The target was a fungal Sm domain-containing protein, possibly a single domain of it, with this sequence: MSEFIGSRISLISKSDIRYVGTLVEINSEASTVSLDNVRSFGTEGRKGGKDEYPPSDVVYEQIVFRGSDVKDLRIEEPVKEKAQPAMPQDPAIIGVSL

The binder was a nanobody, which began as: QVQLVESGGGLVQAGGSLRLSCAASGFTDIILEVHWYRQAPGKEREWVAAISASGGSTHYADSVKGRFTISRDNAKNTVYLQMNSLKPEDTAVYYCNVVTRDSEGFLDDYWGQGTQVTVSA

The site combined strand residues of the target, including Tyr19, Thr32 and Ile63 to Arg66, with a long loop from Gly49 to Gln62. Numbering is sequential along each chain and follows no antibody scheme. All structures and binding outcomes were computed, so experiments might show something different. Each variant was made from, and compared with, the best design so far, called the baseline.

Variant 1 combined Arg101→Glu and Leu107→Phe in the binder's CDR3. Arg101 had hydrogen-bonded to the backbone of target Glu61 and Gln62 and rested on Ile63, while Leu107 lay against target Tyr19, Tyr60 and Ile63. The predicted interaction suffered greatly, and no reliable pose emerged. Glutamate cannot donate arginine's hydrogen bonds, and phenylalanine may have crowded its neighbours.

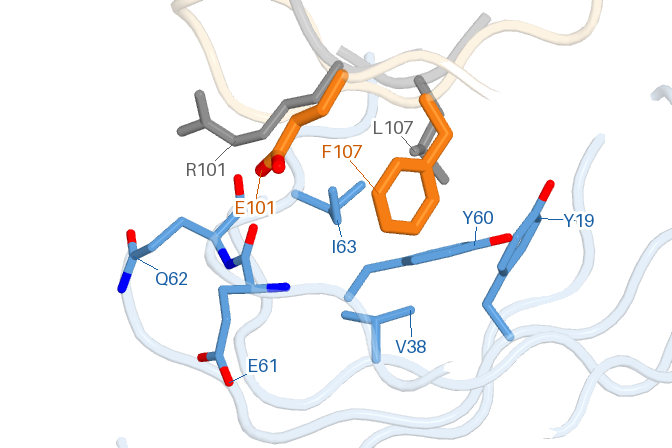
Arg101→Glu and Leu107→Phe are overlaid on the baseline pose near target Tyr19 and Tyr60 to Ile63, with old side chains gray, new ones orange and target residues blue. Each close-up shows one of several predicted models, with close polar atoms joined by dashes; the text counts only contacts that most of the models share.

Variant 2 carried Leu32→Asp and Val99→Ile. Leu32 had packed against target Tyr60, and Val99 had grazed target Tyr53 and Tyr60. The consequence was much weaker predicted binding, with no dependable pose. Placing a charge against an aromatic ring may have been costly.

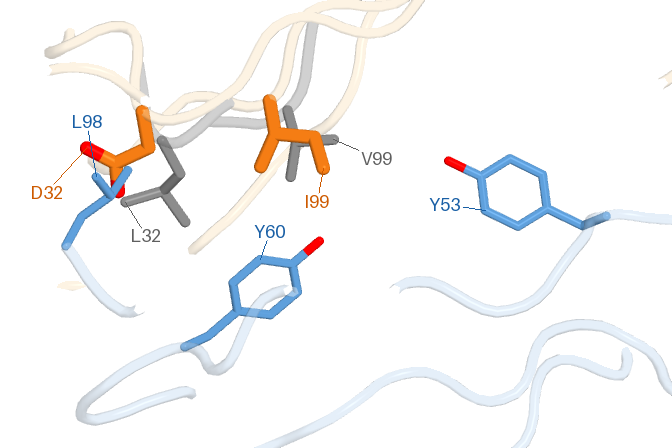
Leu32→Asp and Val99→Ile are overlaid on the baseline pose near target Tyr53 and Tyr60.

Variant 3 paired Ser54→Thr, at a position without lasting contact, with Gly105→Asp, where the backbone had hydrogen-bonded to that of target Val64. It showed sharply reduced predicted binding and could not be placed reliably. Aspartate may have disturbed the backbone pairing.

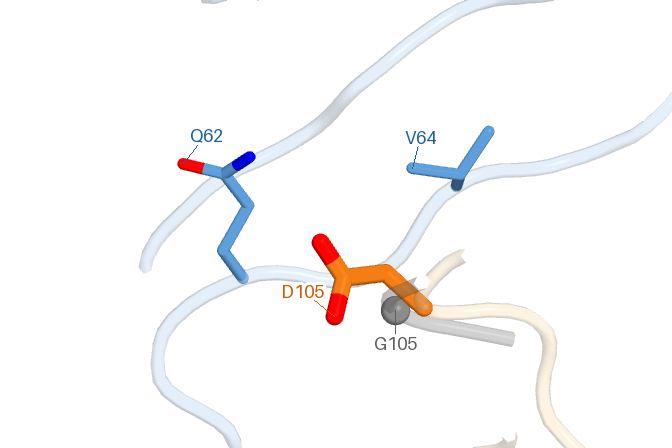
Gly105→Asp is shown with target Gln62 and Val64.

Variant 4 introduced Glu33→Asp, Ser52→Ile and Ala53→Trp. Of the old residues, only Glu33 had engaged the target, hydrogen-bonding to its Ser56 and Tyr60 and touching its Val58. The predicted interaction suffered, and the pose was uncertain. Aspartate may have been too short, or the new CDR2 residues too bulky.

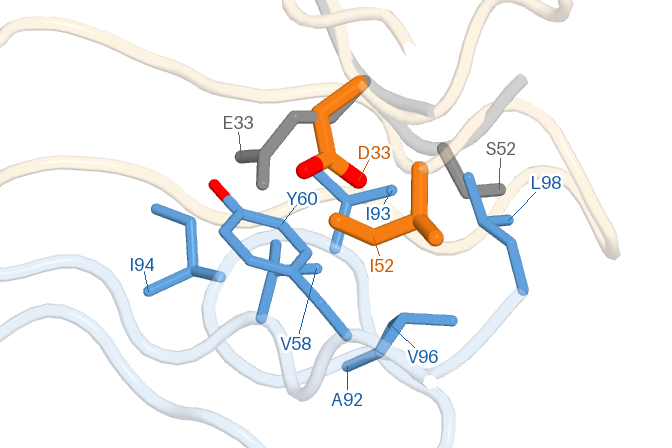
Glu33→Asp and Ser52→Ile are overlaid on the baseline pose near target Val58 and Tyr60.

Variant 5 comprised Leu32→Phe, Ile51→Leu and Arg101→Leu. Leu32 had met target Tyr60, Arg101 had met target Glu61 to Ile63, and Ile51 had no regular partner. The computed consequence was greatly weakened binding, without a trustworthy pose. Losing arginine's hydrogen bonds was one plausible cause.

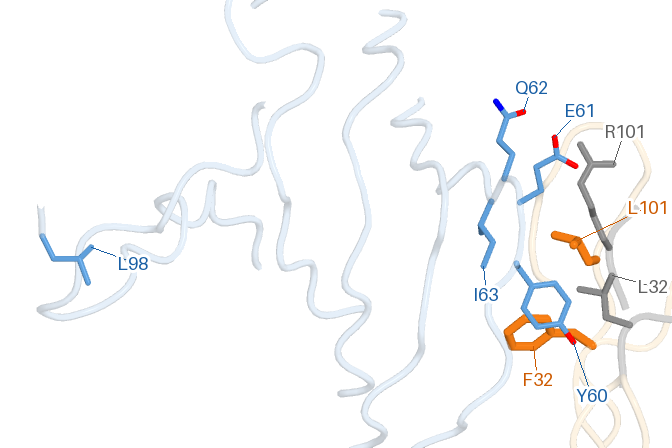
Leu32→Phe and Arg101→Leu are shown with target Tyr60 to Ile63.

Variant 6 carried Glu104→Leu and Asp108→Gly in CDR3. Glu104 had only brushed target Val64, and Asp108 had no lasting contact. The variant showed improved predicted binding and became the baseline. Neither position gained a contact, so the interface did not explain the improvement.

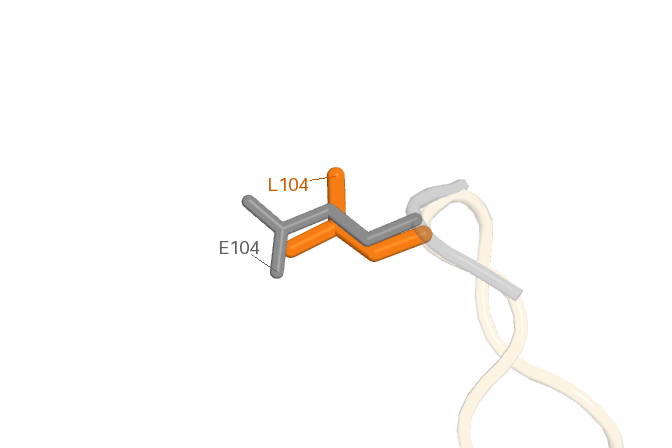
Glu104→Leu is shown, with no target residue near enough to draw.

Variant 7 combined Val99→Met, beside target Tyr53 and Tyr60, with Gly105→Phe, at the backbone pairing with target Val64. The predicted interaction suffered. Phe105 kept the pairing and packed against target Gln62 and Val64, and Met99 reached target Tyr60. However, binder Leu107 lost target Tyr60 and binder Glu33 lost target Val58, suggesting that the added bulk displaced useful packing.

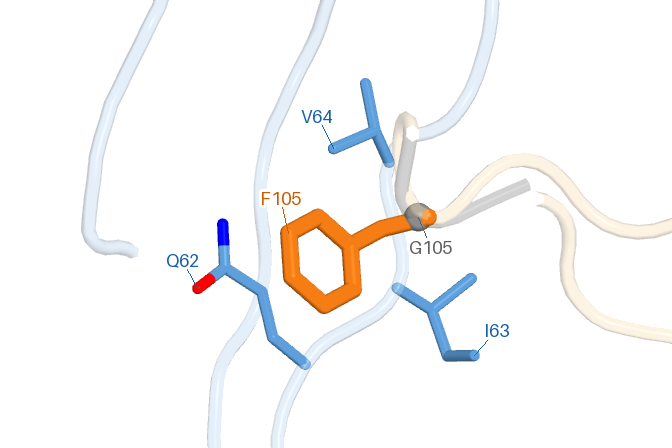
Gly105→Phe is shown with target Gln62, Ile63 and Val64.

Variant 8 introduced His35→Val in CDR1, Gly55→Thr in CDR2 and Leu104→Arg in CDR3. His35 had grazed target Tyr53 and Pro54, Leu104 had brushed target Val64, and Gly55 had no regular partner. The consequence was greatly strengthened predicted binding, and this became the baseline. Val35 now packed against target Pro54 and Thr55 against target Val58, while Arg104 stayed peripheral. In the binder's framework, Tyr37 hydrogen-bonded to the backbone of target Glu52, and Arg45 paired backbones with target Asp51. Some contacts lapsed, including binder His59's bond to target Asp57, but the small branched side chains may have seated the target loop better.

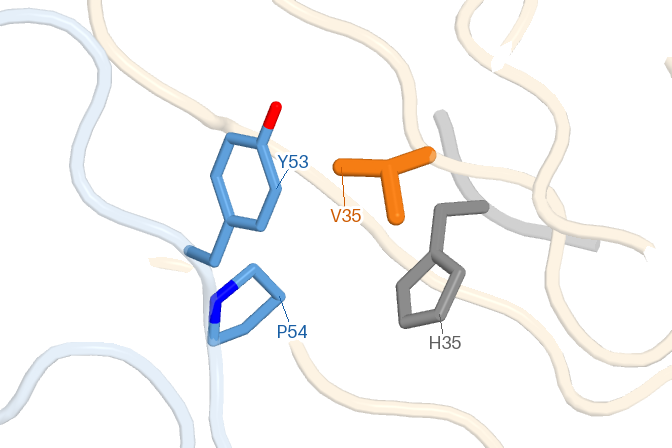
His35→Val is shown with target Tyr53 and Pro54.

Variant 9 paired Glu33→Tyr with His59→Asn. Glu33 had bonded to target Ser56 and Tyr60, whereas His59 only skimmed target Pro55 to Asp57. The variant showed much reduced predicted binding and no reliable pose. A large ring probably could not stand in for the carboxylate.

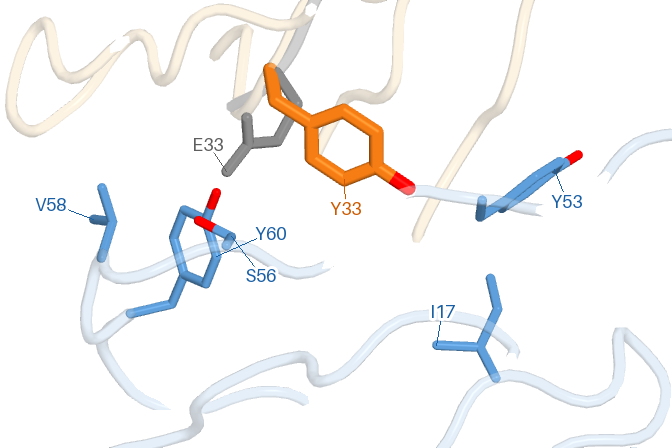
Glu33→Tyr is overlaid on the baseline pose near target Ser56, Val58 and Tyr60.

Variant 10 combined the reversions Val35→His and Thr55→Gly with Phe106→Tyr. Val35 and Thr55 had touched target Pro54 and Val58, and Phe106 had covered target Thr32, Val64 and Arg66. The predicted interaction suffered severely. Both reverted positions lost their contacts, the framework bonds to target Asp51 and Glu52 disappeared, and Tyr106 missed target Thr32. A looser hold on the loop was a likely contributor.

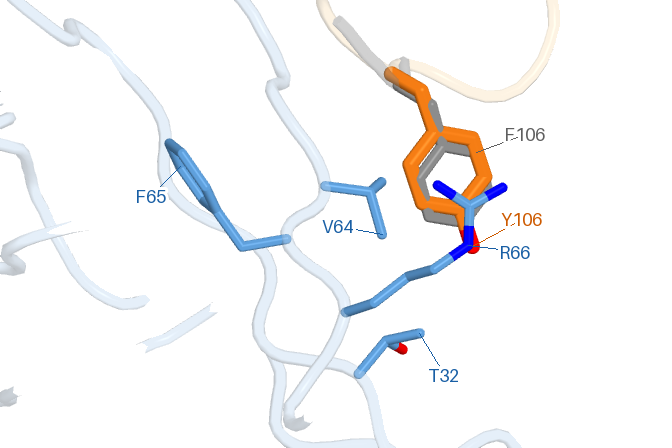
Phe106→Tyr is shown with target Thr32 and Val64 to Arg66.

Variant 11 carried Glu33→Arg and Arg101→Phe. Glu33 had bonded to target Ser56 and Tyr60, and Arg101 to the backbone of target Gln62. The modelled consequence was far weaker binding, with an unresolved pose. Both changes altered hydrogen-bonding character, so either could have been responsible.

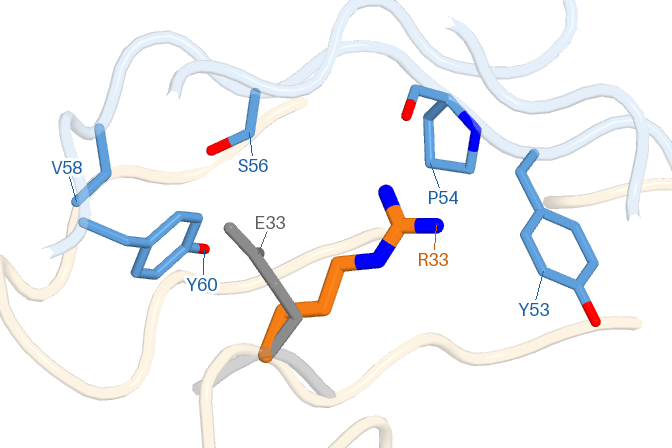
Glu33→Arg is overlaid on the baseline pose near target Tyr53, Ser56 and Tyr60.

Variant 12 comprised Ser57→Ile, Phe106→Met and Asp109→Val. Ser57 had hydrogen-bonded to target Asp57, Phe106 had lain across the target strands, and Asp109 had no lasting contact in this baseline. The variant showed sharply reduced predicted binding. Ile57 lost the bond, Met106 kept target Val64 and Arg66 but not Thr32, and Val109 gained nothing. The missing hydroxyl and flat ring may both have mattered.

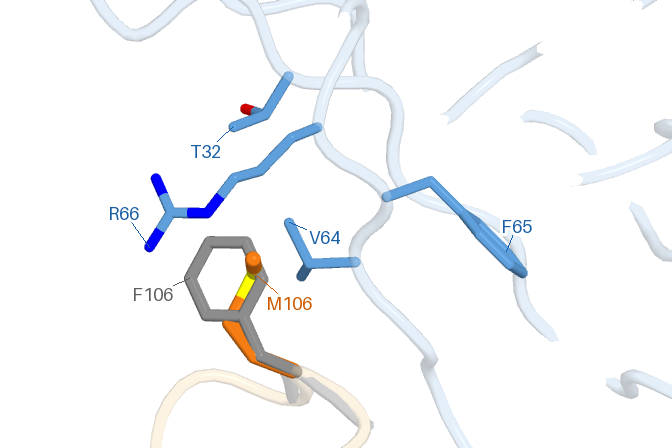
Phe106→Met is shown with target Thr32 and Val64 to Arg66.

Variant 13 introduced Ser52→Glu and Ser57→Thr. Ser52 had grazed target Val58, and Ser57 had bonded to target Asp57. The predicted interaction suffered greatly, leaving no dependable pose. The new glutamate may have been repelled by that aspartate.

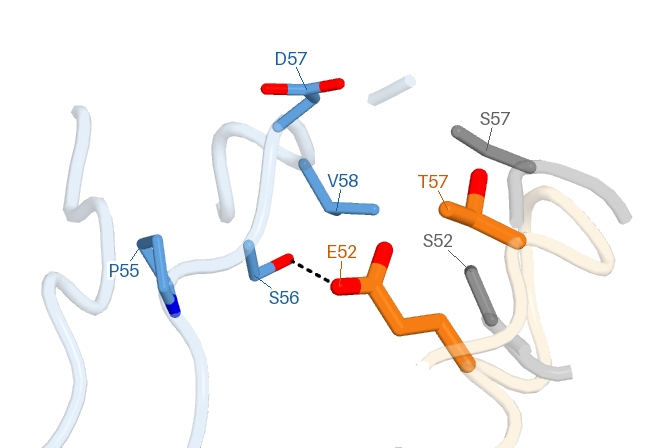
Ser52→Glu and Ser57→Thr are shown with target Pro55 to Val58.

Variant 14 combined Glu33→Gln, Ser57→Tyr and Arg101→Val. The old residues had hydrogen-bonded along the target loop, at Ser56, Asp57, Tyr60 and Gln62. The consequence was much weaker predicted binding, and the binder could not be placed reliably. Disrupted polar contacts were a likely cause, though no single change could be blamed.

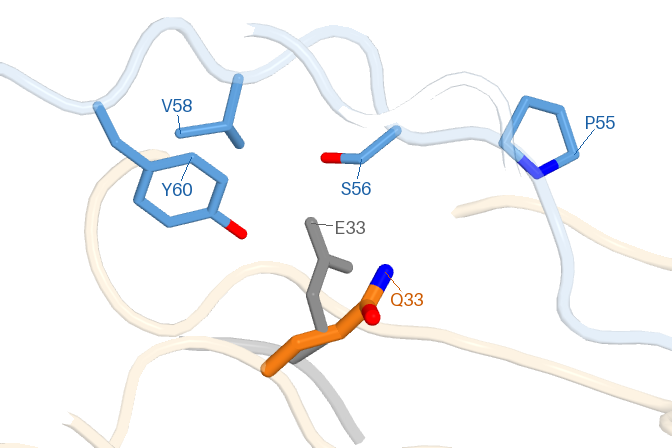
Glu33→Gln is shown with target Ser56, Val58 and Tyr60.

Variant 15 carried Val35→His, Thr55→Gly and Asp102→Glu. Val35 and Thr55 had rested on target Pro54 and Val58, while Asp102 had no regular partner. The variant showed greatly reduced predicted binding. His35 still touched target Pro54, but Gly55 and Glu102 made no lasting contact, and the framework bonds to target Asp51 and Glu52 vanished again. This repetition suggested that Val35, Thr55 or both supported those bonds.

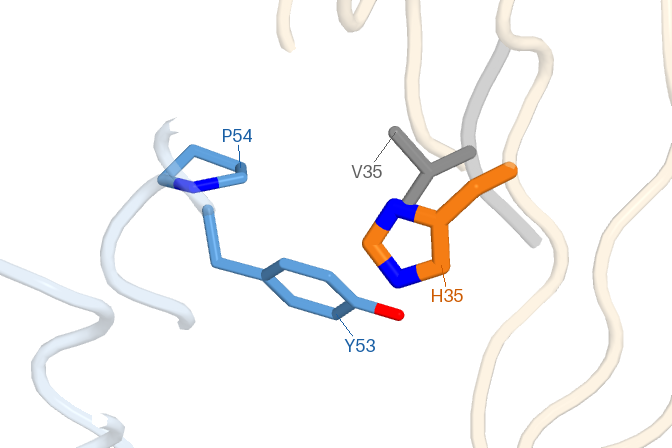
Val35→His is shown with target Tyr53 and Pro54.

Variant 16 paired Ser52→Ala with the reversion Gly108→Asp. Ser52 had brushed target Val58, and Gly108 had no lasting contact. The predicted interaction benefited, and this became the baseline. Ala52 packed against target Val58, while Asp108 remained unengaged. Binder Ala50 and His59 also settled against target Pro54 and Pro55, and the backbone of binder Leu32 bonded to target Tyr60. A small nonpolar side chain probably suited the valine better than a hydroxyl did.

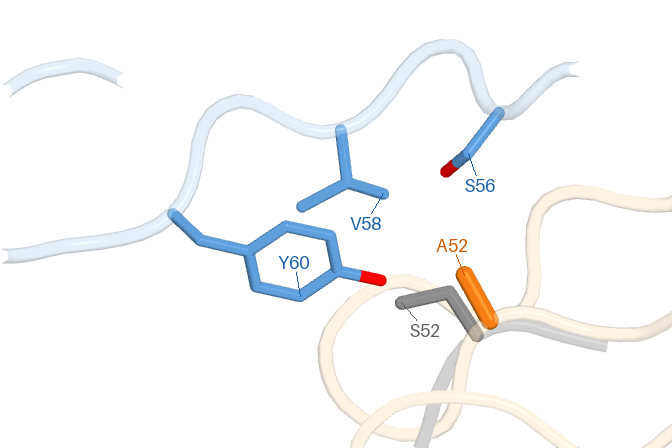
Ser52→Ala is shown with target Ser56, Val58 and Tyr60.

Variant 16 was the best overall, with a confidently modelled interface and far better predicted binding than the start. Its net changes were His35→Val, Ser52→Ala, Gly55→Thr and Glu104→Arg, giving: QVQLVESGGGLVQAGGSLRLSCAASGFTDIILEVVWYRQAPGKEREWVAAIAASTGSTHYADSVKGRFTISRDNAKNTVYLQMNSLKPEDTAVYYCNVVTRDSRGFLDDYWGQGTQVTVSA

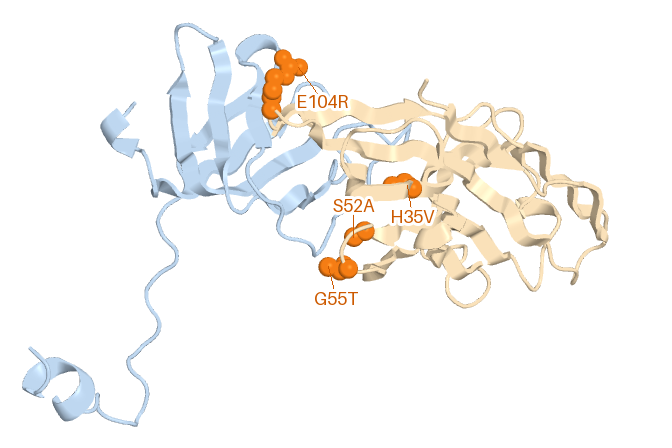
The final complex is shown with the target pale blue, the binder pale orange and side chains that differ from the start as orange spheres.

The predictions favored a binder that held both the loop and the strands. At the loop, they favored compact side chains: Val35 against target Tyr53 and Pro54, and Ala52 and Thr55 against target Val58. Binder Glu33 supplied hydrogen bonds to target Ser56 and Tyr60, nonpolar Leu32 covered that tyrosine, and framework Tyr37 and Arg45 held target Glu52 and Asp51, the latter also through a salt bridge. At the strands, they favored Gly105 paired with target Val64, aromatic Phe106 across target Thr32, Val64 and Arg66, aliphatic Leu107 against target Tyr19 and Ile63, and Arg101 beside that isoleucine.

Because changes always came in groups, the cautions remained inferences. The predictions disfavored variants that replaced binder Leu32, Glu33, Ser57, Arg101, Gly105 or Phe106, put bulk or negative charge at binder position 52, or restored His35 and Gly55 together.